The starting design is a 77-residue, three-helix minibinder, and its target is a T9SS C-terminal target domain-containing protein from Bacteroidota.

Starting design: SSLVDRIEELIVGFALLLLNTPDPQLKQYFQAAVQGIQAFKEEVKRQGGDSEEAREEVKRIEEALEVWMEEMRKRQQ

Target: MKQTVLLVLFTLFTLTAFGQTSFNDRLNVDFQSEKIDIKVYPNPVVDNLKVSHHDDIEKVQIFNLVGKTVKTYDYLKGRNYYVGDLPKGIYLVQFSDRKSKAIVTKRISKR

Structure prediction before any mutation:
């Protein structure tokens, strides 16, 4: 554990030293959300997730924080997306278009 | 917000980078970063949640995330 933390810290230190030059503006950490406003609710969620309508959505995927896909759904207007079987925690919900291109990714909290 | 909450936001930020980069070498790097920051969060929680050393490390990780978010934005243009 301590060595794993030290290895990550050394890697992040290299990035920090490289990136300490000339950055005056802070960036939004959710860089895709500034383009598309898709709402996912309720958040926190217990059993069923709903998605606001957007014309380009074809697929809804849910990932855990290490990038593993835990759910995949075809998008349908007004559909409930069952997540009640997922462990409690934070998940990322990614919306993709017809060509499987990610439109936006949203954070949810599962209770 | 608590220091643990700030660390969770960093995990989410690097997970977003992981999902949205096509470069497999960067994916491996971001995946390792997520795992390491998760371990750091657990260590901070075990130590009672707040120390000057932990606050400084969180600030370094926040700066690194900003750098990578900017780099990924440039690559998408």
């Amino acid at each position: 554990m301590k060595q794993t933390v030290l290895l990550v810290l050394f890697t992040l230190f290299t990035l920090t030293a490289f990136g300490q030059t000339s950055f005056n503006d802070r960036l939004n950490v959710d860089f895709q959300s500034e383009k598309i406003d898709i709402k996912v609710y309720p958040n926190p969620v217990v059993d069923n997730l709903k998605v606001s309508h957007h014309d380009d959505i074809e697929k809804v995927q849910i990932f855990n924080l290490v990038g593993k896909t835990v759910k995949t759904y075809d998008y349908l207007k007004g559909r409930n997306y069952y997540v009640g079987d997922l462990p409690k925690g934070i998940y990322l919900v990614q919306f993709s278009d017809r060509k499987s291109k990610a439109i936006v990714t949203k954070r949810i909290s599962k209770r | 917000s608590s220091l643990v909450d700030r660390i969770e936001e960093l995990i989410v930020g690097f997970a977003l980078l992981l999902l949205n980069t096509p470069d497999p070498q960067l994916k491996q790097y971001f995946q390792a970063a997520v795992q390491g920051i998760q371990a750091f969060k657990e260590e901070v929680k075990r130590q009672g949640g707040d120390s000057e050393e932990a606050r400084e490390e969180v600030k370094r990780i926040e700066e690194a995330l900003e750098v990578w978010m900017e780099e990924m934005r440039k690559r998408q243009q």

Helix 1 lays hydrophobic side chains across target F63, L65, V66 and L92, while its E9 forms a salt bridge with target R107. Helix 2 also reaches the target's L65–V66 loop, and helix 3 meets target R26 and F31. All structures and binding outcomes here are computed, not measured. Each trial modifies the best design so far, called the parent.

## Trial 1: Position 18

Does L to K at position 18 make the association less stable?

Result: Yes, it is predicted to be less stable, so the parent stays. Binder L18 rests against target V66, and with lysine no reliable pose emerges. A charge probably suits this hydrophobic spot poorly.

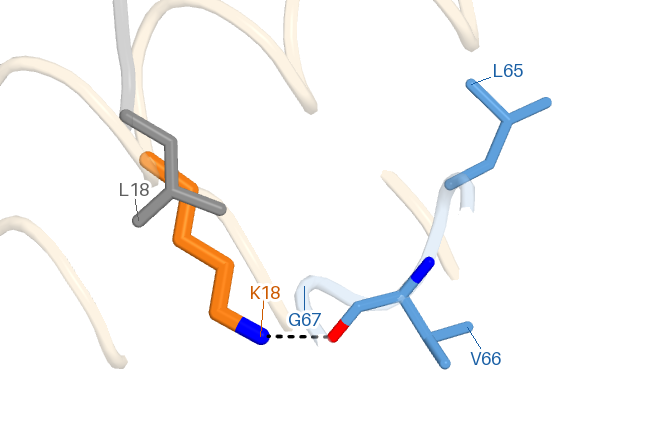
L to K at position 18 near target L65, V66 and G67, with the old side chain gray, the new one orange and target residues blue. Here and below, any dashes link polar atoms that lie close in one sampled model; a bond that most other predictions lack is treated as absent in the text.

## Trial 2: Positions 11 and 15

I to Y at position 11 and A to Y at position 15: keep or toss?

Result: Toss; predicted binding worsens sharply. Both original residues sit against target L65, and the variant cannot be placed with confidence. Two aromatic rings may be too bulky here, though neither is tested alone.

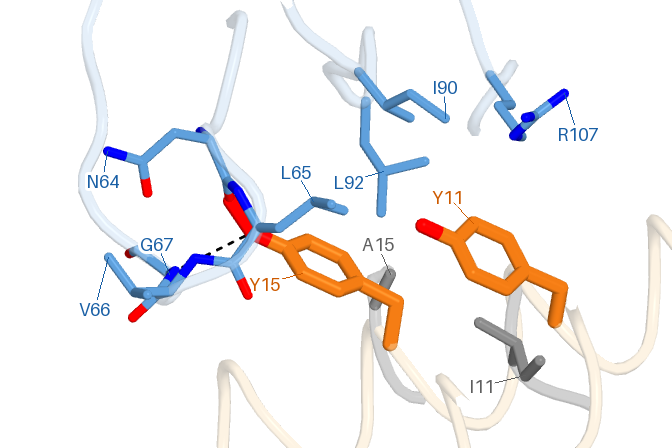
I to Y at position 11 and A to Y at position 15, around target L65, I90 and L92.

## Trial 3: Positions 9 and 64

What is the effect of E to N at position 9 with A to V at position 64?

Result: Unfavourable; modelled binding suffers. Binder E9 pairs with target R107, while A64 only grazes target L12 and T16. Losing the salt bridge is a plausible cause, but the variant has no dependable pose and the changes are not separated.

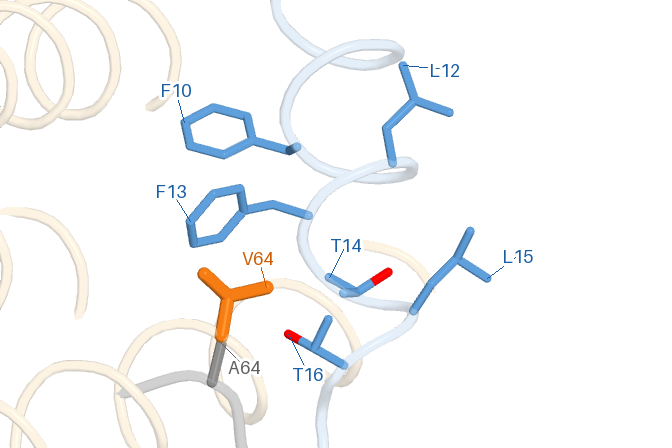
A to V at position 64, near target L12, T14 and T16.

## Trial 4: Positions 36 and 57

What happens with G to E at position 36 and E to R at position 57?

Result: Predicted binding gets weaker. The original residues merely brush target V5 and L9, respectively, and the new pose is uncertain. These faint contacts do not explain the loss.

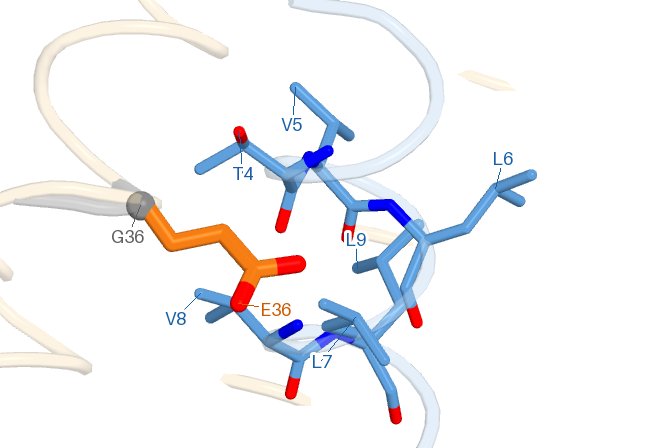
G to E at position 36, overlaid on the parent's pose beside target T4 through L9.

## Trial 5: Position 8

Compared with the parent, does E to N at position 8 improve binding?

Result: No, computed binding declines steeply. Binder E8 makes only glancing contact with target I90, and the variant finds no convincing pose. Asparagine's poor helix-forming tendency may matter, since so light a contact hardly accounts for the drop.

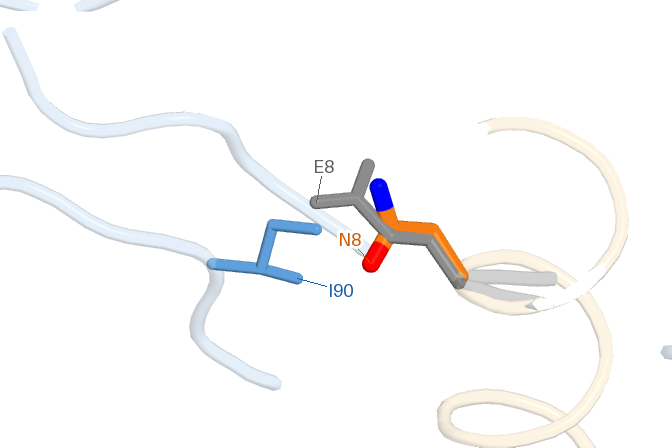
E to N at position 8, overlaid on the parent's pose near target I90.

## Trial 6: Position 35

Would Q to R at position 35 be expected to raise or lower binding?

Result: Raise it, by prediction, making this the new parent. Glutamine scarcely reaches target V66, whereas arginine packs against it, probably thanks to its longer side chain. The binder shifts, bringing Y29 onto target T14 and W68 onto target T14 and F18, while its E66 lets go of target R26.

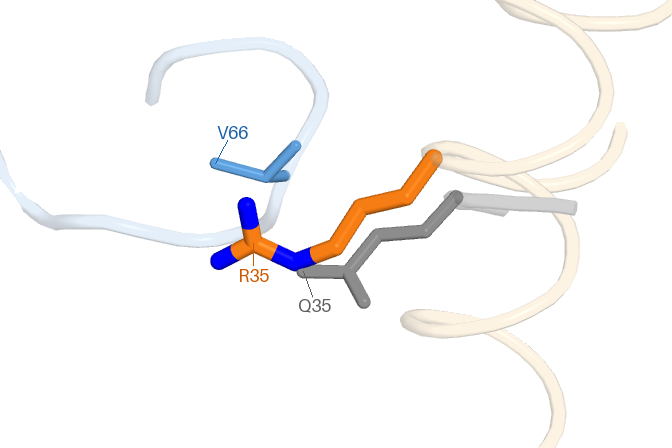
Q to R at position 35, beside target V66.

## Trial 7: Positions 10 and 15

Do L to V at position 10 and A to S at position 15 destabilise the association?

Result: No, the modelled association becomes more stable, and both carry forward. Position 10 has no consistent target contact before or after. Serine keeps alanine's packing on target L65 and adds a hydrogen bond to its backbone, a plausible but unisolated source of the gain. As the pose adjusts, binder E66 regains its salt bridge with target R26.

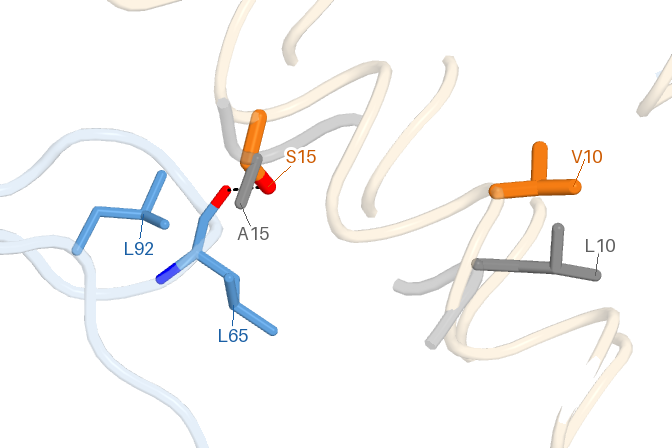
A to S at position 15 and L to V at position 10, with target L65 and L92.

## Trial 8: Positions 16 and 19

L to Y at position 16 and L to V at position 19: keep or toss?

Result: Toss; predicted binding is far worse. Binder L16 nestles among target V29, L92 and T105, and L19 covers target F63 and L92. Altering both leaves no trustworthy pose, suggesting a poor fit to this largely hydrophobic patch.

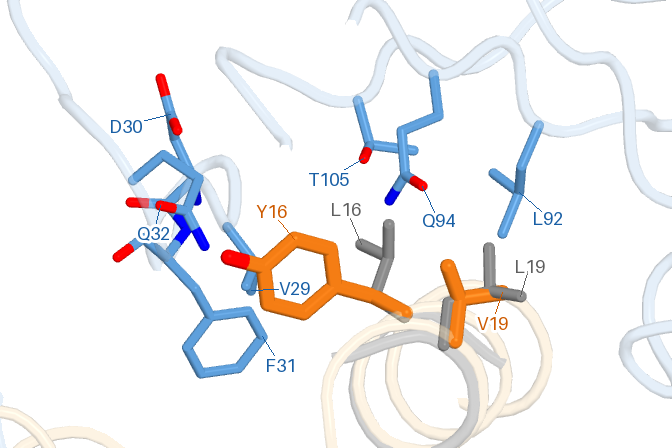
L to Y at position 16 and L to V at position 19, overlaid on the parent's pose near target V29, L92 and T105.

## Trial 9: Position 16

How does L to Y at position 16 alone affect binding?

Result: Unfavourably; computed binding suffers. Tyrosine keeps target T105 but loses V29 and L92, and the shifted binder breaks its salt bridge to target R26. Leucine's compact, nonpolar shape seems to fit better than a long ring with a polar tip.

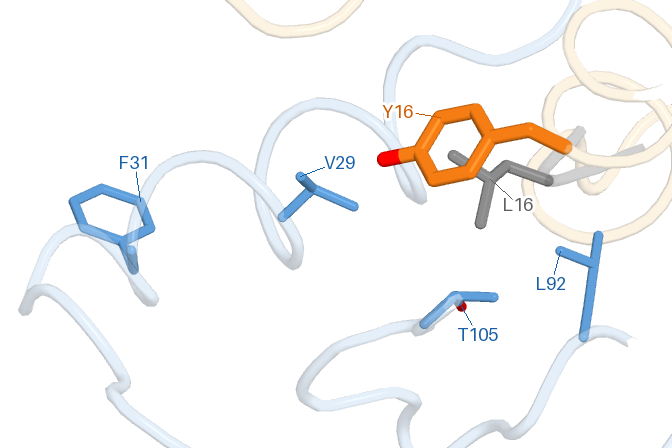
L to Y at position 16, among target V29, F31, L92 and T105.

## Trial 10: Positions 31 and 59

What happens with Q to R at position 31 and K to S at position 59?

Result: Nothing really; predicted binding is roughly unchanged, and the parent stays. Arginine preserves glutamine's hydrogen bond to the backbone of target V66, so either donor seems adequate. Neither residue at position 59 engages the target steadily.

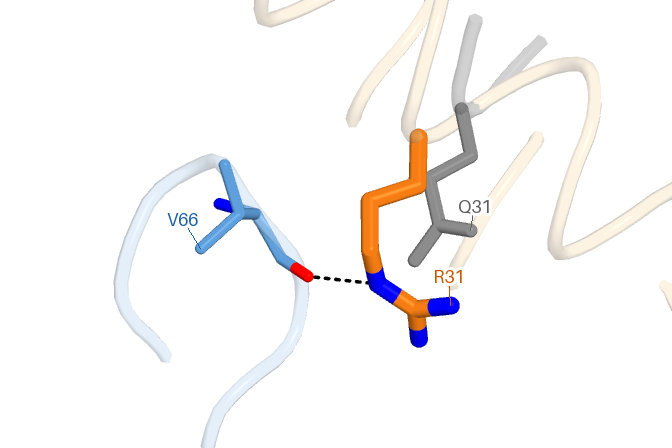
Q to R at position 31, beside target V66.

## Trial 11: Position 38

Does Q to M at position 38 improve on the parent?

Result: No, modelled binding declines greatly. Glutamine skims target L65 and V66, but methionine finds no lasting contact. The binder moves, pulling V34 off target L65, and L17 and M72 off target F31. The damage seems to come from this wider rearrangement.

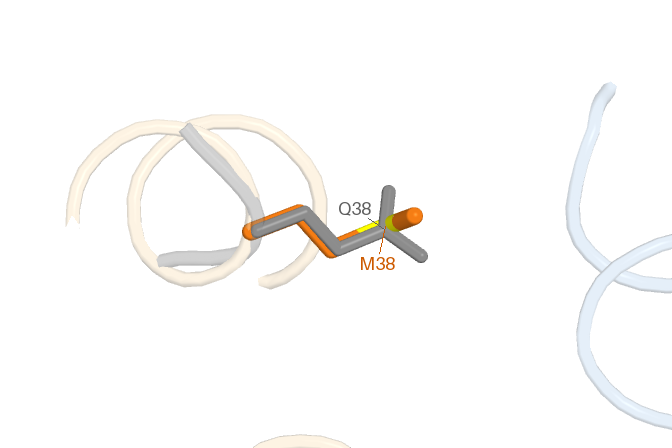
Q to M at position 38, with the parent overlaid on the new pose and no target residue close enough to draw.

## Trial 12: Positions 14 and 31

Would F to H at position 14 with Q to P at position 31 raise or lower binding?

Result: Lower it, according to the prediction. Position 14 has no stable target contact with either residue. Proline forfeits the hydrogen bond to target V66 and may distort helix 2, while binder V12 slips off target I90. Proline is the likelier culprit, though it is not tested alone.

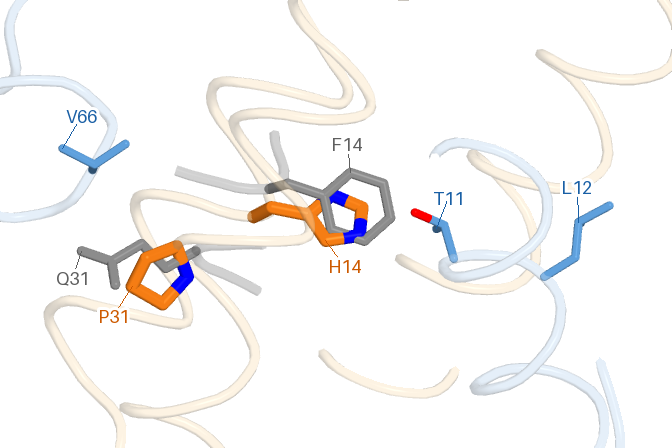
Q to P at position 31 and F to H at position 14, with target T11, L12 and V66.

## Trial 13: Position 19

Does L to V at position 19 alone make the association less stable?

Result: No, predicted stability rises, and valine joins the parent. It still covers target F63 and L92, and neighbouring binder N20 gains hydrogen bonds to target Q94 and T105, although binder V34 leaves target L65. The shorter side chain may let N20 approach the strands. Pairing it with tyrosine in trial 8 hides this benefit.

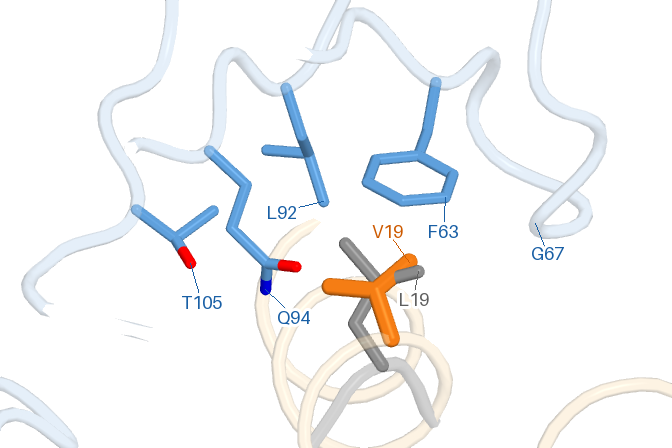
L to V at position 19, with target F63, L92, Q94 and T105.

## Trial 14: Position 68

W to Q at position 68: keep or toss?

Result: Toss; computed binding worsens. Tryptophan leans on target L15, which the smaller, polar glutamine hardly reaches. Binder Y29 and A33 settle onto target L12, apparently too little to offset that loss and binder E62's departure from target F23.

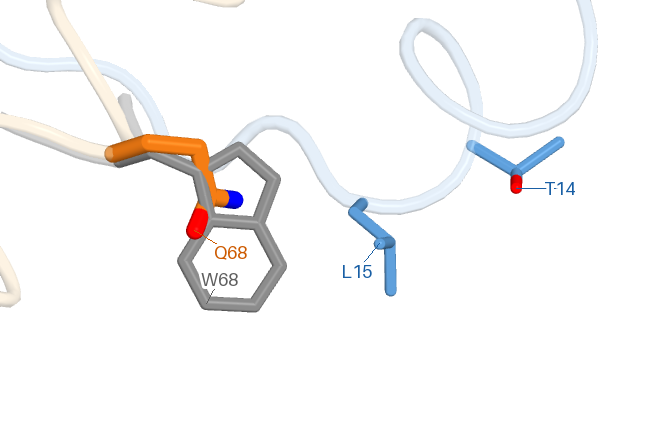
W to Q at position 68, near target T14 and L15.

## Trial 15: Positions 38 and 61

What is the effect of Q to M at position 38 with I to H at position 61?

Result: Favourable; predicted binding improves, and both carry forward. Methionine now packs against hydrophobic target L65 and V66, while histidine trades faint contacts with target V8 and L12 for one with T11. Binder V19, V67 and R73 gain contacts with target Q94, F18 and V29, respectively. The reversal from trial 11 could reflect binder H61, the inherited V19, or both.

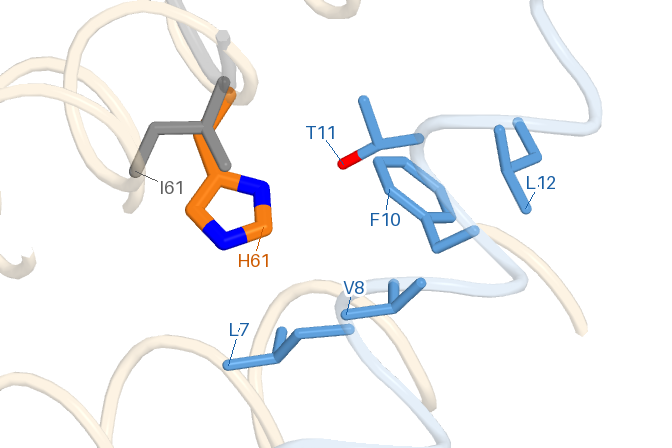
I to H at position 61, near target V8, T11 and L12.

## Trial 16: Positions 20 and 36

What happens with N to W at position 20 and G to Q at position 36?

Result: Little; modelled binding is about the same, so the parent stays. Tryptophan remains on target F31 but gives up the hydrogen bonds to target Q94 and T105, with its larger surface perhaps compensating. Position 36 loses only a marginal contact with target L7.

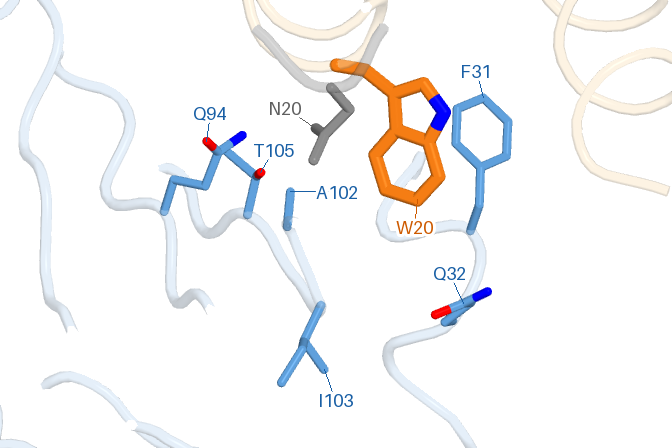
N to W at position 20, with target F31, Q94 and T105.

## Trial 17: Positions 9 and 12

Do E to D at position 9 and V to A at position 12 improve on the parent?

Result: No, predicted binding falls a long way. Both shorter side chains still reach target R107, but position 9 loses target F23 and position 12 loses target I90. Binder E8 and L16 also slide off target I90 and L92, respectively. The surviving salt bridge apparently cannot replace the lost packing.

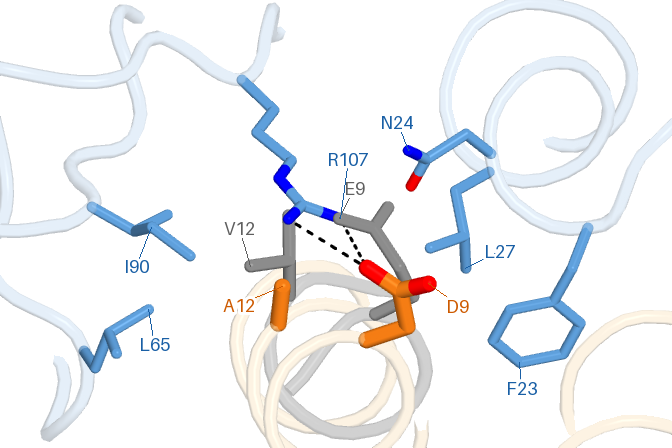
E to D at position 9 and V to A at position 12, with target F23, I90 and R107.

## Trial 18: Position 8

Would E to L at position 8 raise or lower binding?

Result: Neither; binding is expected to stay level, and the parent remains. Glutamate now packs on target I90, and leucine does likewise. Read alongside trial 5, on an earlier parent, this suggests that a helix-friendly side chain with some nonpolar surface matters more than charge.

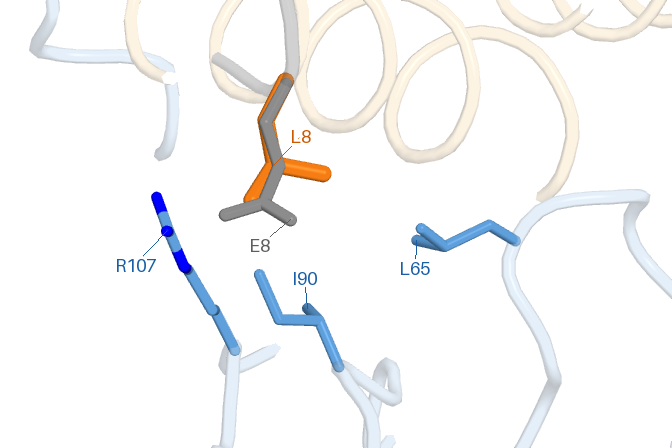
E to L at position 8, near target L65, I90 and R107.

The best design comes from trial 15 and is predicted to bind far better than the start. It carries the new residues V10, S15, V19, R35, M38 and H61.

Final design: SSLVDRIEEVIVGFSLLLVNTPDPQLKQYFQAAVRGIMAFKEEVKRQGGDSEEAREEVKRHEEALEVWMEEMRKRQQ

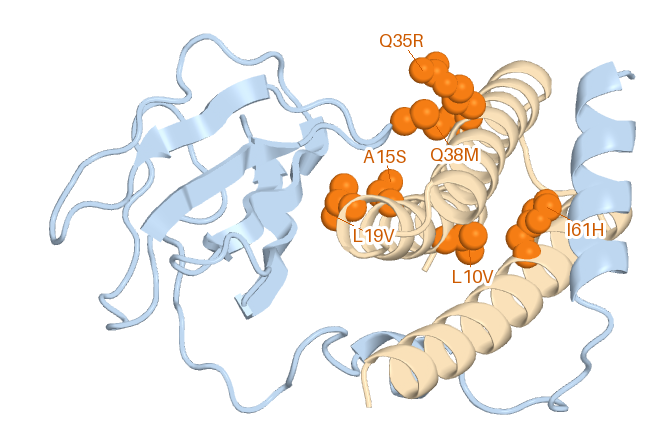
The final complex, with the target pale blue, the binder pale orange and side chains that differ from the start as orange spheres.

## What this target wants

The predictions favour close-fitting, modestly sized side chains along helix 1: I11 and a small S15 at target L65, V12 on target I90, L18 on target V66, and L16 and V19 over the target strands around L92. Polar contacts accompany this packing, with binder E9 pairing with target R107 and a hydrogen-bond donor at position 31 meeting the backbone of target V66.

On helix 2, long side chains at positions 35 and 38 cover the target's L65–V66 loop, although methionine's value depends on its context. On helix 3, W68 is favoured over glutamine. Positions 8 and 20 allow some freedom, accepting leucine and tryptophan, respectively.

The predictions disfavour tyrosine at 16, lysine at 18 and asparagine at 8. Paired changes also warn against bulky rings at 11 and 15, shortening both 9 and 12, and probably proline at 31.